Target, a STAS domain-containing protein from Streptomyces: MSSVSGSDDRPSDPTRSHAAGLPYLSQHEQEGAWVVAVHGAFDSNSTPSLSAALEAGAASFSKVVVDAAGLTIADSTVLNVLLTFNRTAAARLYVARPAPPLRRVLELTGADTVLDIRPTVEDALAP

Starting binder, a 92-residue minibinder: SEEIEELKNLFKKASDGEVTVYIYVKGGNLKLKVEEESEEVKELVELFKKRAKKAEKKLKDDDFELSAKYKVKDGKLQIVDISLKRRKEKSQ

Predicted structure:
Amino acid sequence: MSSVSGSDDRPSDPTRSHAAGLPYLSQHEQEGAWVVAVHGAFDSNSTPSLSAALEAGAASFSKVVVDAAGLTIADSTVLNVLLTFNRTAAARLYVARPAPPLRRVLELTGADTVLDIRPTVEDALAP
Amino acid sequence: SEEIEELKNLFKKASDGEVTVYIYVKGGNLKLKVEEESEEVKELVELFKKRAKKAEKKLKDDDFELSAKYKVKDGKLQIVDISLKRRKEKSQ
Repeated sequence: MSSVSGSDDRPSDPTRSHAAGLPYLSQHEQEGAWVVAVHGAFDSNSTPSLSAALEAGAASFSKVVVDAAGLTIADSTVLNVLLTFNRTAAARLYVARPAPPLRRVLELTGADTVLDIRPTVEDALAP
Repeated sequence: SEEIEELKNLFKKASDGEVTVYIYVKGGNLKLKVEEESEEVKELVELFKKRAKKAEKKLKDDDFELSAKYKVKDGKLQIVDISLKRRKEKSQ
């Protein structure tokens, strides 16, 4: 007597989150500033969430810090979001901890002369 | 740094205007192409060459094309657009 159960071995795991390699960000207040930490490869599909986080910070804080240590550049869309925010927002923008690939692009384009780049989040938070 | 101070001084002297700079990196070599060459643009290009030489060892195996559109208004530099194309595929 044998029976074959054609059911799935197990249910799909519903805990697929940002750990699945999708870009994500977190945001919080720190020392009177809004800190947005970015992770992964942001592109035109994901940069609207970055814009929203920056604008949310500018609504309540005079300083916004993007912690870029986890940011991987997929295209130039992230830079254009940062440049537009830096040009148009009332809050001061700091970009902390750019990884070498981003730092290289900033240096080649001169964007590091327009954006306020800091080696650490603590330095960006300092008065 | 002294380089940022040089850029600020350059832009304070620059006439209002707009320029596109193309930046090619191939095999660790940097090439710049500029669509217009006024005196302000020449100085900007030389400064970018200087910065690129400092970054040269970081470029060794990257192949990419950048373009950046710059605008100077009232002595202030704006970077109005950056386009990056990264192609690492070299299969033939």

The site spans two largely helical stretches of the target, Ile73 to Arg87 and Arg104 to Leu115. The binder meets the first with its fourth strand, and the second mainly with two helices and its third strand. All structures and binding outcomes here come from computation, not measurement. Each candidate mutates the baseline, the best binder so far.

## Positions 82 and 84

What happens on changing isoleucine 82 to threonine and leucine 84 to glutamate? The candidate ranks worse. In the fourth strand, Ile82 packs against the target's Ser76, Leu79, Leu83 and Thr109, while threonine keeps only the Leu79 packing. New polar contacts, including a salt bridge from Glu84 to the target's Arg104, apparently cannot repay the lost hydrophobic contact.

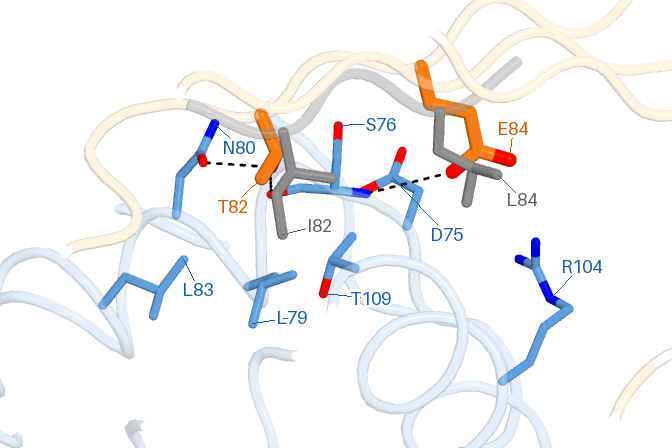
Isoleucine 82 to threonine and leucine 84 to glutamate near the target's Ser76, Leu79 and Arg104, with old side chains gray, new ones orange and target residues blue. Each close-up shows one of several predicted models, with close polar atoms joined by dashes; the text follows the consensus of the predictions, so the two can differ.

## Position 4

How does isoleucine 4 to phenylalanine fare? It scores level with the baseline, which stays. Both side chains rest on the target's Thr113 from the first helix, so the ring seems to do the same job.

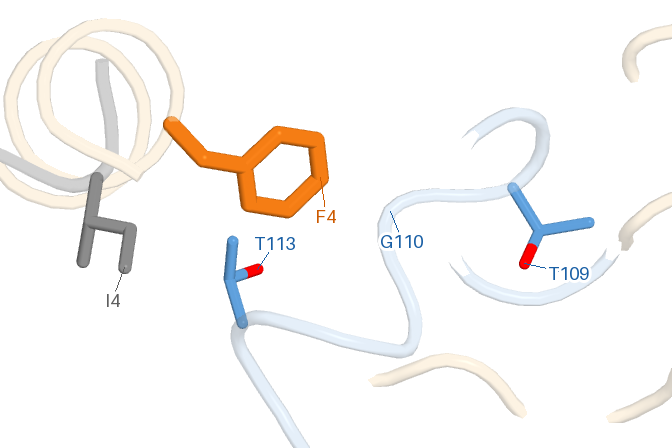
Isoleucine 4 to phenylalanine by the target's Thr113, with the old binder laid onto the new pose.

## Positions 51 and 70

What about arginine 51 to alanine with tyrosine 70 to isoleucine? The pair is predicted to bind far worse, with no reliable placement on the target. In the baseline, Arg51 forms a salt bridge with the target's Asp112 and a hydrogen bond to its Glu107 backbone, while Tyr70 bonds to its Thr109 backbone. Neither replacement side chain can make such bonds.

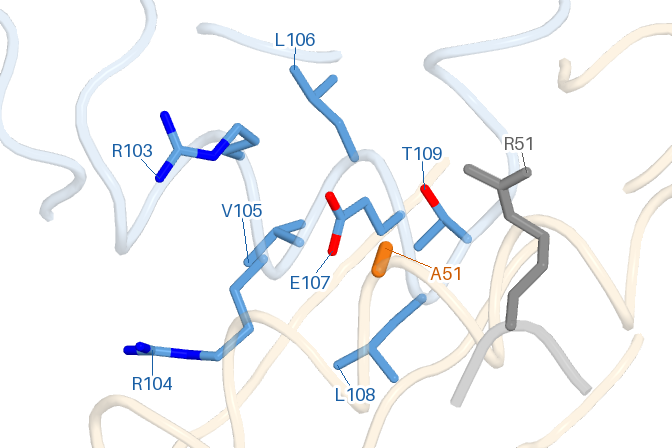
Arginine 51 to alanine near the target's Glu107 and Leu108, with the candidate laid onto the baseline's pose.

## Positions 78 and 82

Does the fourth strand accept glutamine 78 to aspartate and isoleucine 82 to histidine? This candidate ranks far worse, and its docking is uncertain. Gln78 originally lies against the target's Arg87. Histidine's polar ring may fit poorly by the target's Leu79 and Leu83, though the aspartate could share the blame.

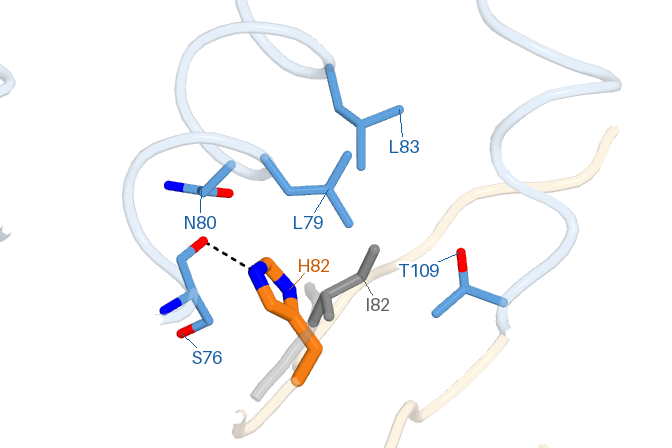
Isoleucine 82 to histidine beside the target's Leu79, Leu83 and Thr109.

## Positions 48 and 51

What follows from phenylalanine 48 to arginine plus arginine 51 to alanine? They are predicted to destabilize the complex. The second helix loses Phe48's packing on the target's Thr109 and both of Arg51's polar links. The new arginine only grazes the target, so it does not appear to stand in for the old one.

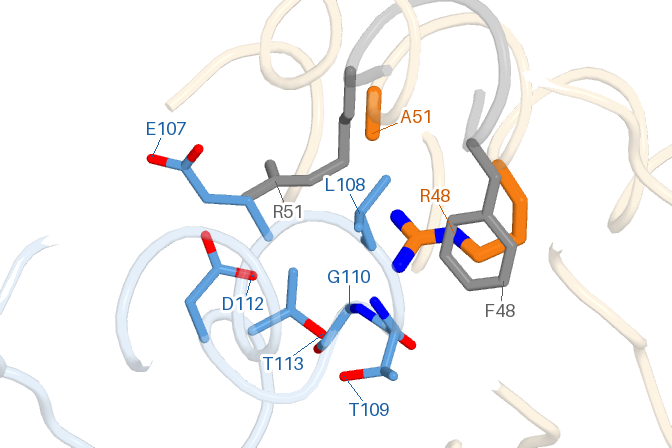
Phenylalanine 48 to arginine and arginine 51 to alanine near the target's Glu107, Thr109 and Asp112.

## Position 66

How does the third strand take leucine 66 to arginine? The candidate scores far below the baseline and finds no convincing position. Leu66 packs on the target's Leu108 and Thr109, and burying a charge against this largely nonpolar patch is probably costly.

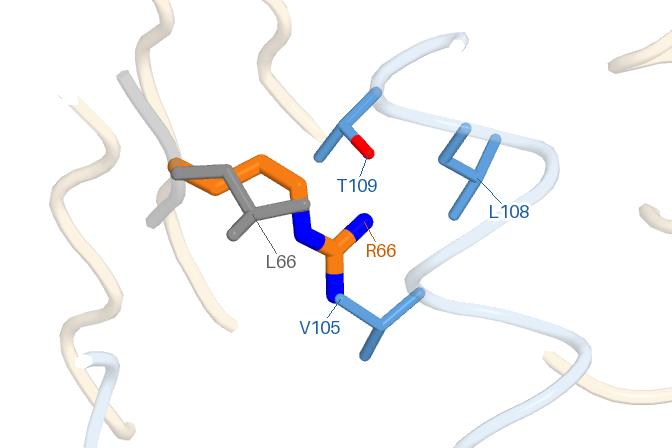
Leucine 66 to arginine by the target's Val105, Leu108 and Thr109.

## Position 11

What does phenylalanine 11 to tyrosine do? It is predicted to bind better and becomes the baseline. Phe11, in the first helix, has no lasting target contact, whereas tyrosine packs against the target's Thr113 and hydrogen-bonds to it. The added hydroxyl likely explains the gain, which comes even as the binder's Leu66 loses touch with the target's Leu108.

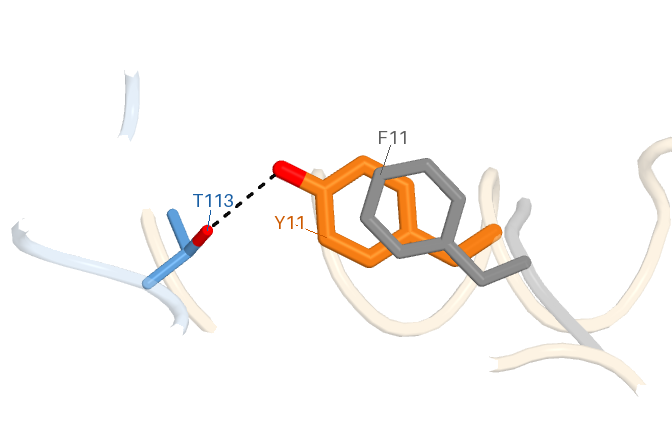
Phenylalanine 11 to tyrosine next to the target's Thr113.

## Position 30

Does leucine 30 to phenylalanine matter? The ranking hardly moves, and leucine stays. From the second strand, either residue only brushes the target's Leu108, suggesting little leverage here.

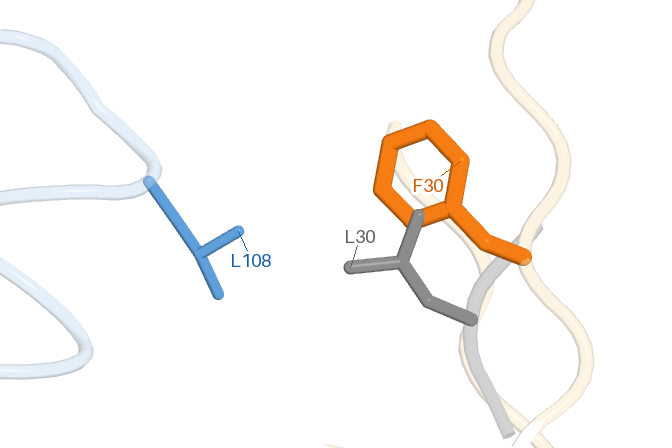
Leucine 30 to phenylalanine near the target's Leu108.

## Positions 11 and 55

What if tyrosine 11 to phenylalanine accompanies alanine 55 to leucine? The candidate roughly ties with the baseline and is not kept. Leu55, in the second helix, reaches the target's Glu107 as well as Leu108. However, the hydrogen bond to the target's Thr113 disappears, as does a salt bridge from the binder's Lys58 to Glu107. Gains and losses may cancel.

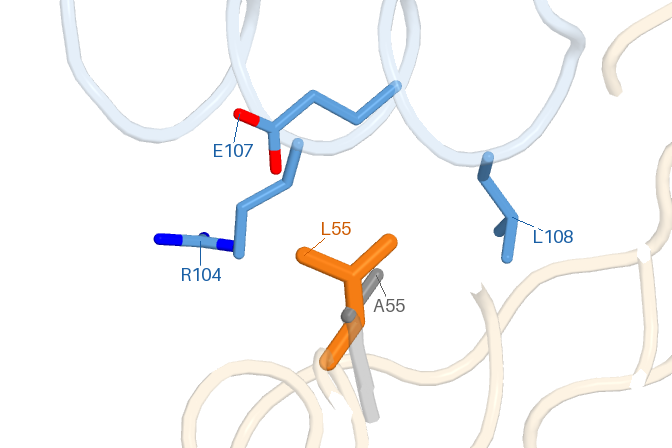
Alanine 55 to leucine beside the target's Glu107 and Leu108.

## Positions 4, 51, 82 and 83

What comes of isoleucine 4 to leucine, arginine 51 to methionine, isoleucine 82 to tyrosine and serine 83 to phenylalanine? Predicted binding is far worse, with no trustworthy arrangement of the complex. Methionine cannot form the salt bridge to the target's Asp112, and tyrosine may crowd the space Ile82 fills. No single mutation can be blamed.

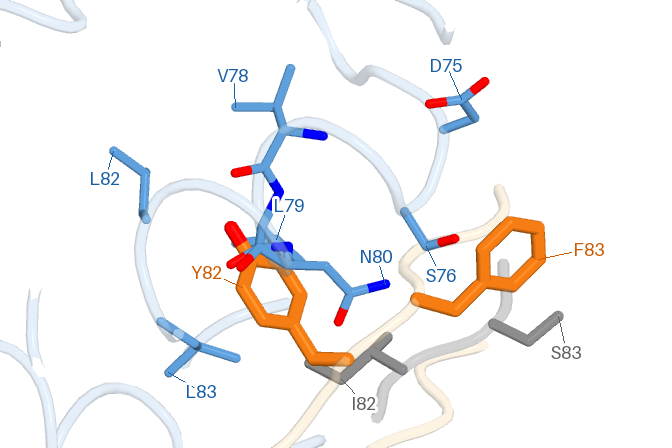
Isoleucine 82 to tyrosine and serine 83 to phenylalanine near the target's Ser76, Leu79 and Asn80, with the candidate laid onto the baseline's pose.

## Positions 66 and 68

How do leucine 66 to isoleucine and alanine 68 to isoleucine perform? They are predicted to stabilize the complex, and both carry forward. Position 66 still packs on the target's Thr109, and Ile68 now joins it where alanine had no consistent contact. Branched side chains favor strands, and the extra bulk plausibly fills a gap.

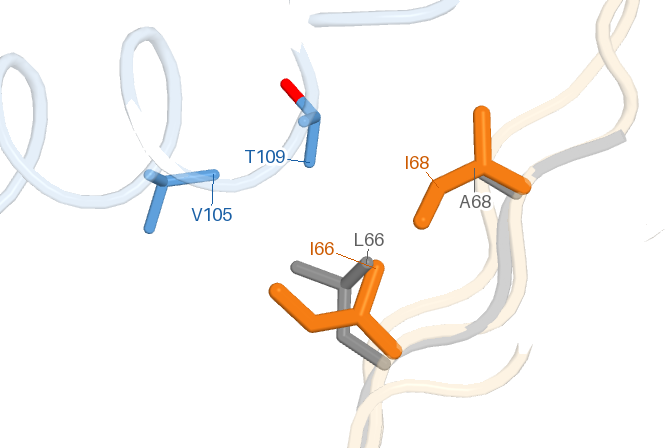
Leucine 66 to isoleucine and alanine 68 to isoleucine by the target's Val105 and Thr109.

## Position 4 again

What is the effect of isoleucine 4 to valine? It ranks worse. Ile4 in this baseline touches the target's Asp112 and Thr113, but valine, one carbon smaller, reaches only Thr113. Since phenylalanine was tolerated, the position seems to need a minimum size.

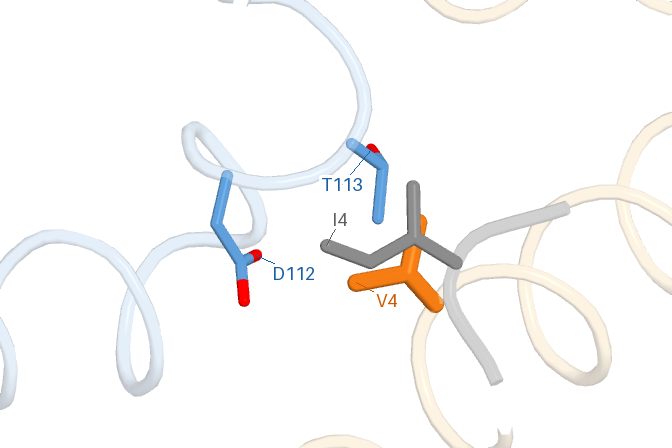
Isoleucine 4 to valine beside the target's Asp112 and Thr113.

## Positions 8, 15, 55 and 78

Where do lysine 8 to arginine, serine 15 to lysine, alanine 55 to leucine and glutamine 78 to glutamate lead? Together they score above the baseline and replace it. Arg8 hydrogen-bonds to the backbone of the target's Thr113, which lysine scarcely reached. Leu55 covers the target's Glu107 and Leu108, and Glu78 adds a salt bridge to its Arg87. Lys15 sits in a loop without regular target contact. The binder's Lys58 and Leu59 also gain contacts with the target's Arg104, so credit belongs to the group.

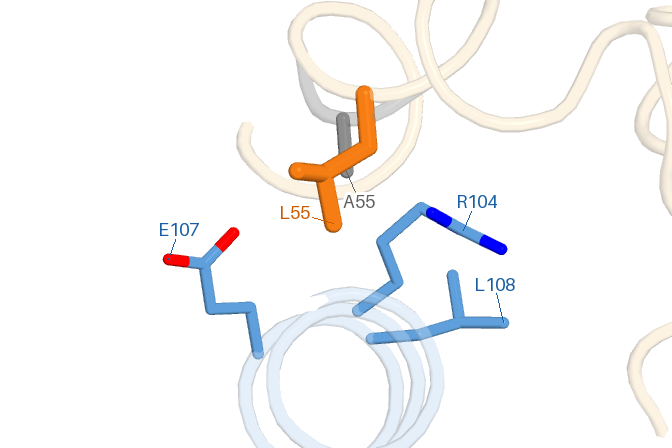
Alanine 55 to leucine near the target's Arg104, Glu107 and Leu108.

## Positions 64 and 91

What changes with phenylalanine 64 to tyrosine and serine 91 to asparagine? Predicted binding is about the same, so neither is kept. Tyr64 retains the third strand's packing on the target's Leu108 and adds Val105, while position 91 remains unengaged. The contacts don't explain why the extra packing brings no gain.

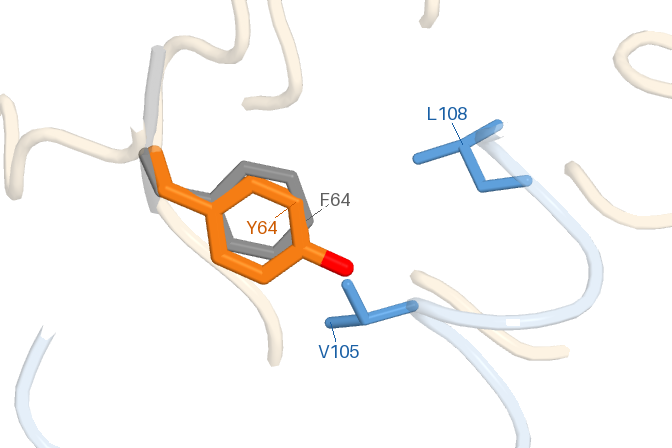
Phenylalanine 64 to tyrosine by the target's Val105 and Leu108.

## Position 79

How does isoleucine 79 to valine compare? It is predicted to bind worse. From the fourth strand, Ile79 spans the target's Leu83, Ala111 and Val114, linking both stretches of the site. Valine reaches only Leu83, probably leaving this hydrophobic pocket underfilled.

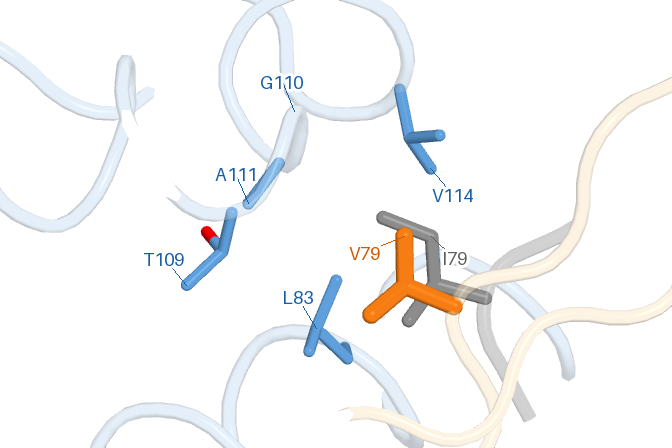
Isoleucine 79 to valine among the target's Leu83, Ala111 and Val114.

## Positions 59 and 80

What results from leucine 59 to alanine and valine 80 to glutamate? The candidate falls far below the baseline in score. Alanine gives up Leu59's packing on the target's Arg104 and Leu108, and Glu80 merely skims its Arg87. The binder's Ile23, Arg51 and Leu55 each lose a contact too, suggesting a wider shift that either mutation could cause.

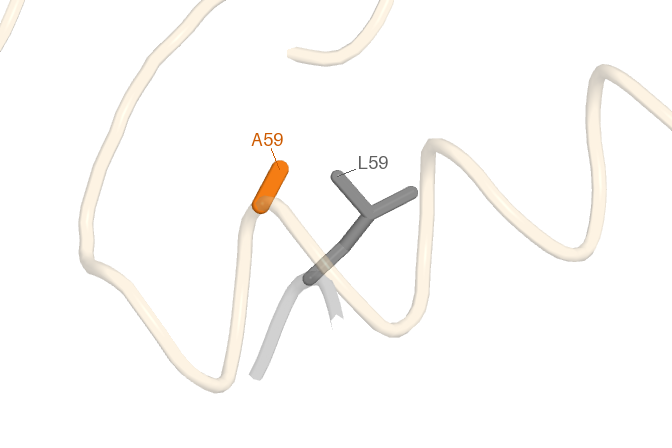
Leucine 59 to alanine, with the old binder laid onto the new pose and no target residue close enough to draw.

## Position 66 again

What does isoleucine 66 to leucine reveal? It ranks about even, so isoleucine remains. Leucine touches the target's Leu108 as well as Thr109, but the two nonpolar residues seem interchangeable. That hints that Ile68 supplied the earlier gain from mutating 66 and 68 together.

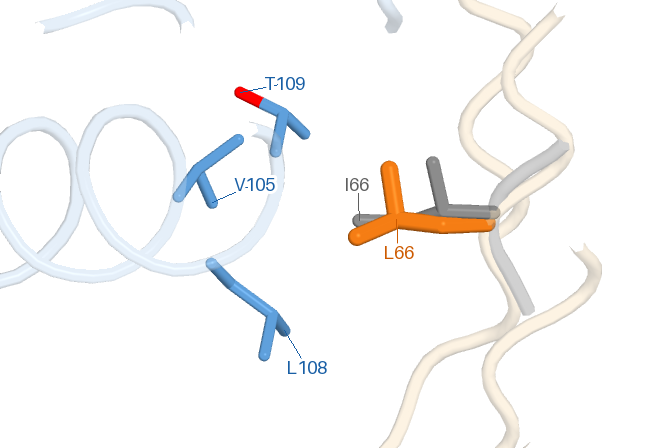
Isoleucine 66 to leucine near the target's Leu108 and Thr109.

## Positions 23 and 55

What happens with isoleucine 23 to valine and leucine 55 to phenylalanine? The pair is predicted to destabilize the complex. Both positions lose their packing on the target's Leu108, although Phe55 still meets its Glu107. Valine may be too short to reach from the first strand, or the ring may fit awkwardly.

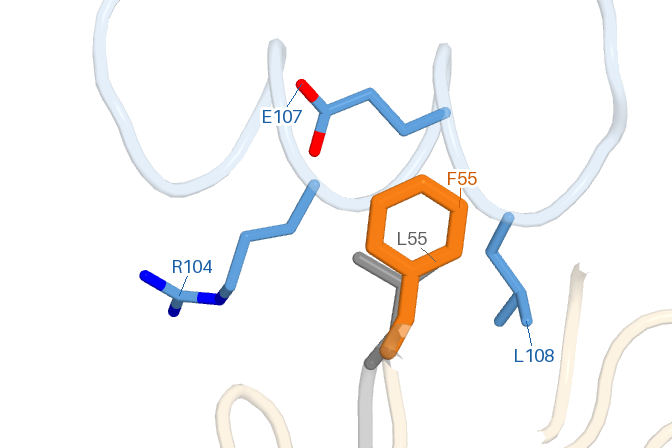
Leucine 55 to phenylalanine beside the target's Glu107 and Leu108.

## What this target wants

The best design carries Arg8, Tyr11, Lys15, Leu55, Ile66, Ile68 and Glu78. It ranks far better than the start, with a confidently predicted interface.

Its sequence: SEEIEELRNLYKKAKDGEVTVYIYVKGGNLKLKVEEESEEVKELVELFKKRAKKLEKKLKDDDFEISIKYKVKDGKLEIVDISLKRRKEKSQ

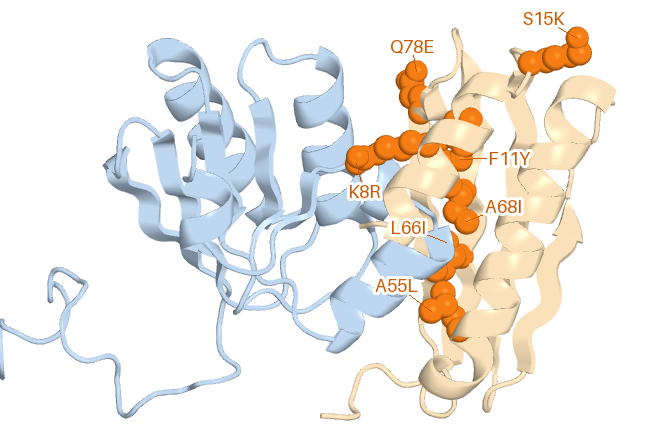
The whole final complex, with the target pale blue, the binder pale orange and side chains that differ from the start as orange spheres.

The predictions favor close nonpolar packing. The binder's Ile23, Leu55, Leu59 and aromatic residue 64 surround the target's Leu108, while Ile68 and either isoleucine or leucine at 66 cover its Thr109. Binder Ile79 and Ile82 fill the space around the target's Leu79, Leu83 and Val114, and position 4 prefers at least isoleucine's bulk.

Around this core, they favor well-placed polar partners. The binder's Tyr11 and Arg8 bond to the target's Thr113, Tyr70 to its Thr109 backbone, Arg51 to its Asp112 and Glu78 to its Arg87. Of these, only Tyr11 is tested alone.

The predictions disfavor arginine at binder position 66 and valine at 4 or 79. Every candidate replacing Arg51 or Ile82 also ranks worse, though always with other mutations present, so both are best preserved.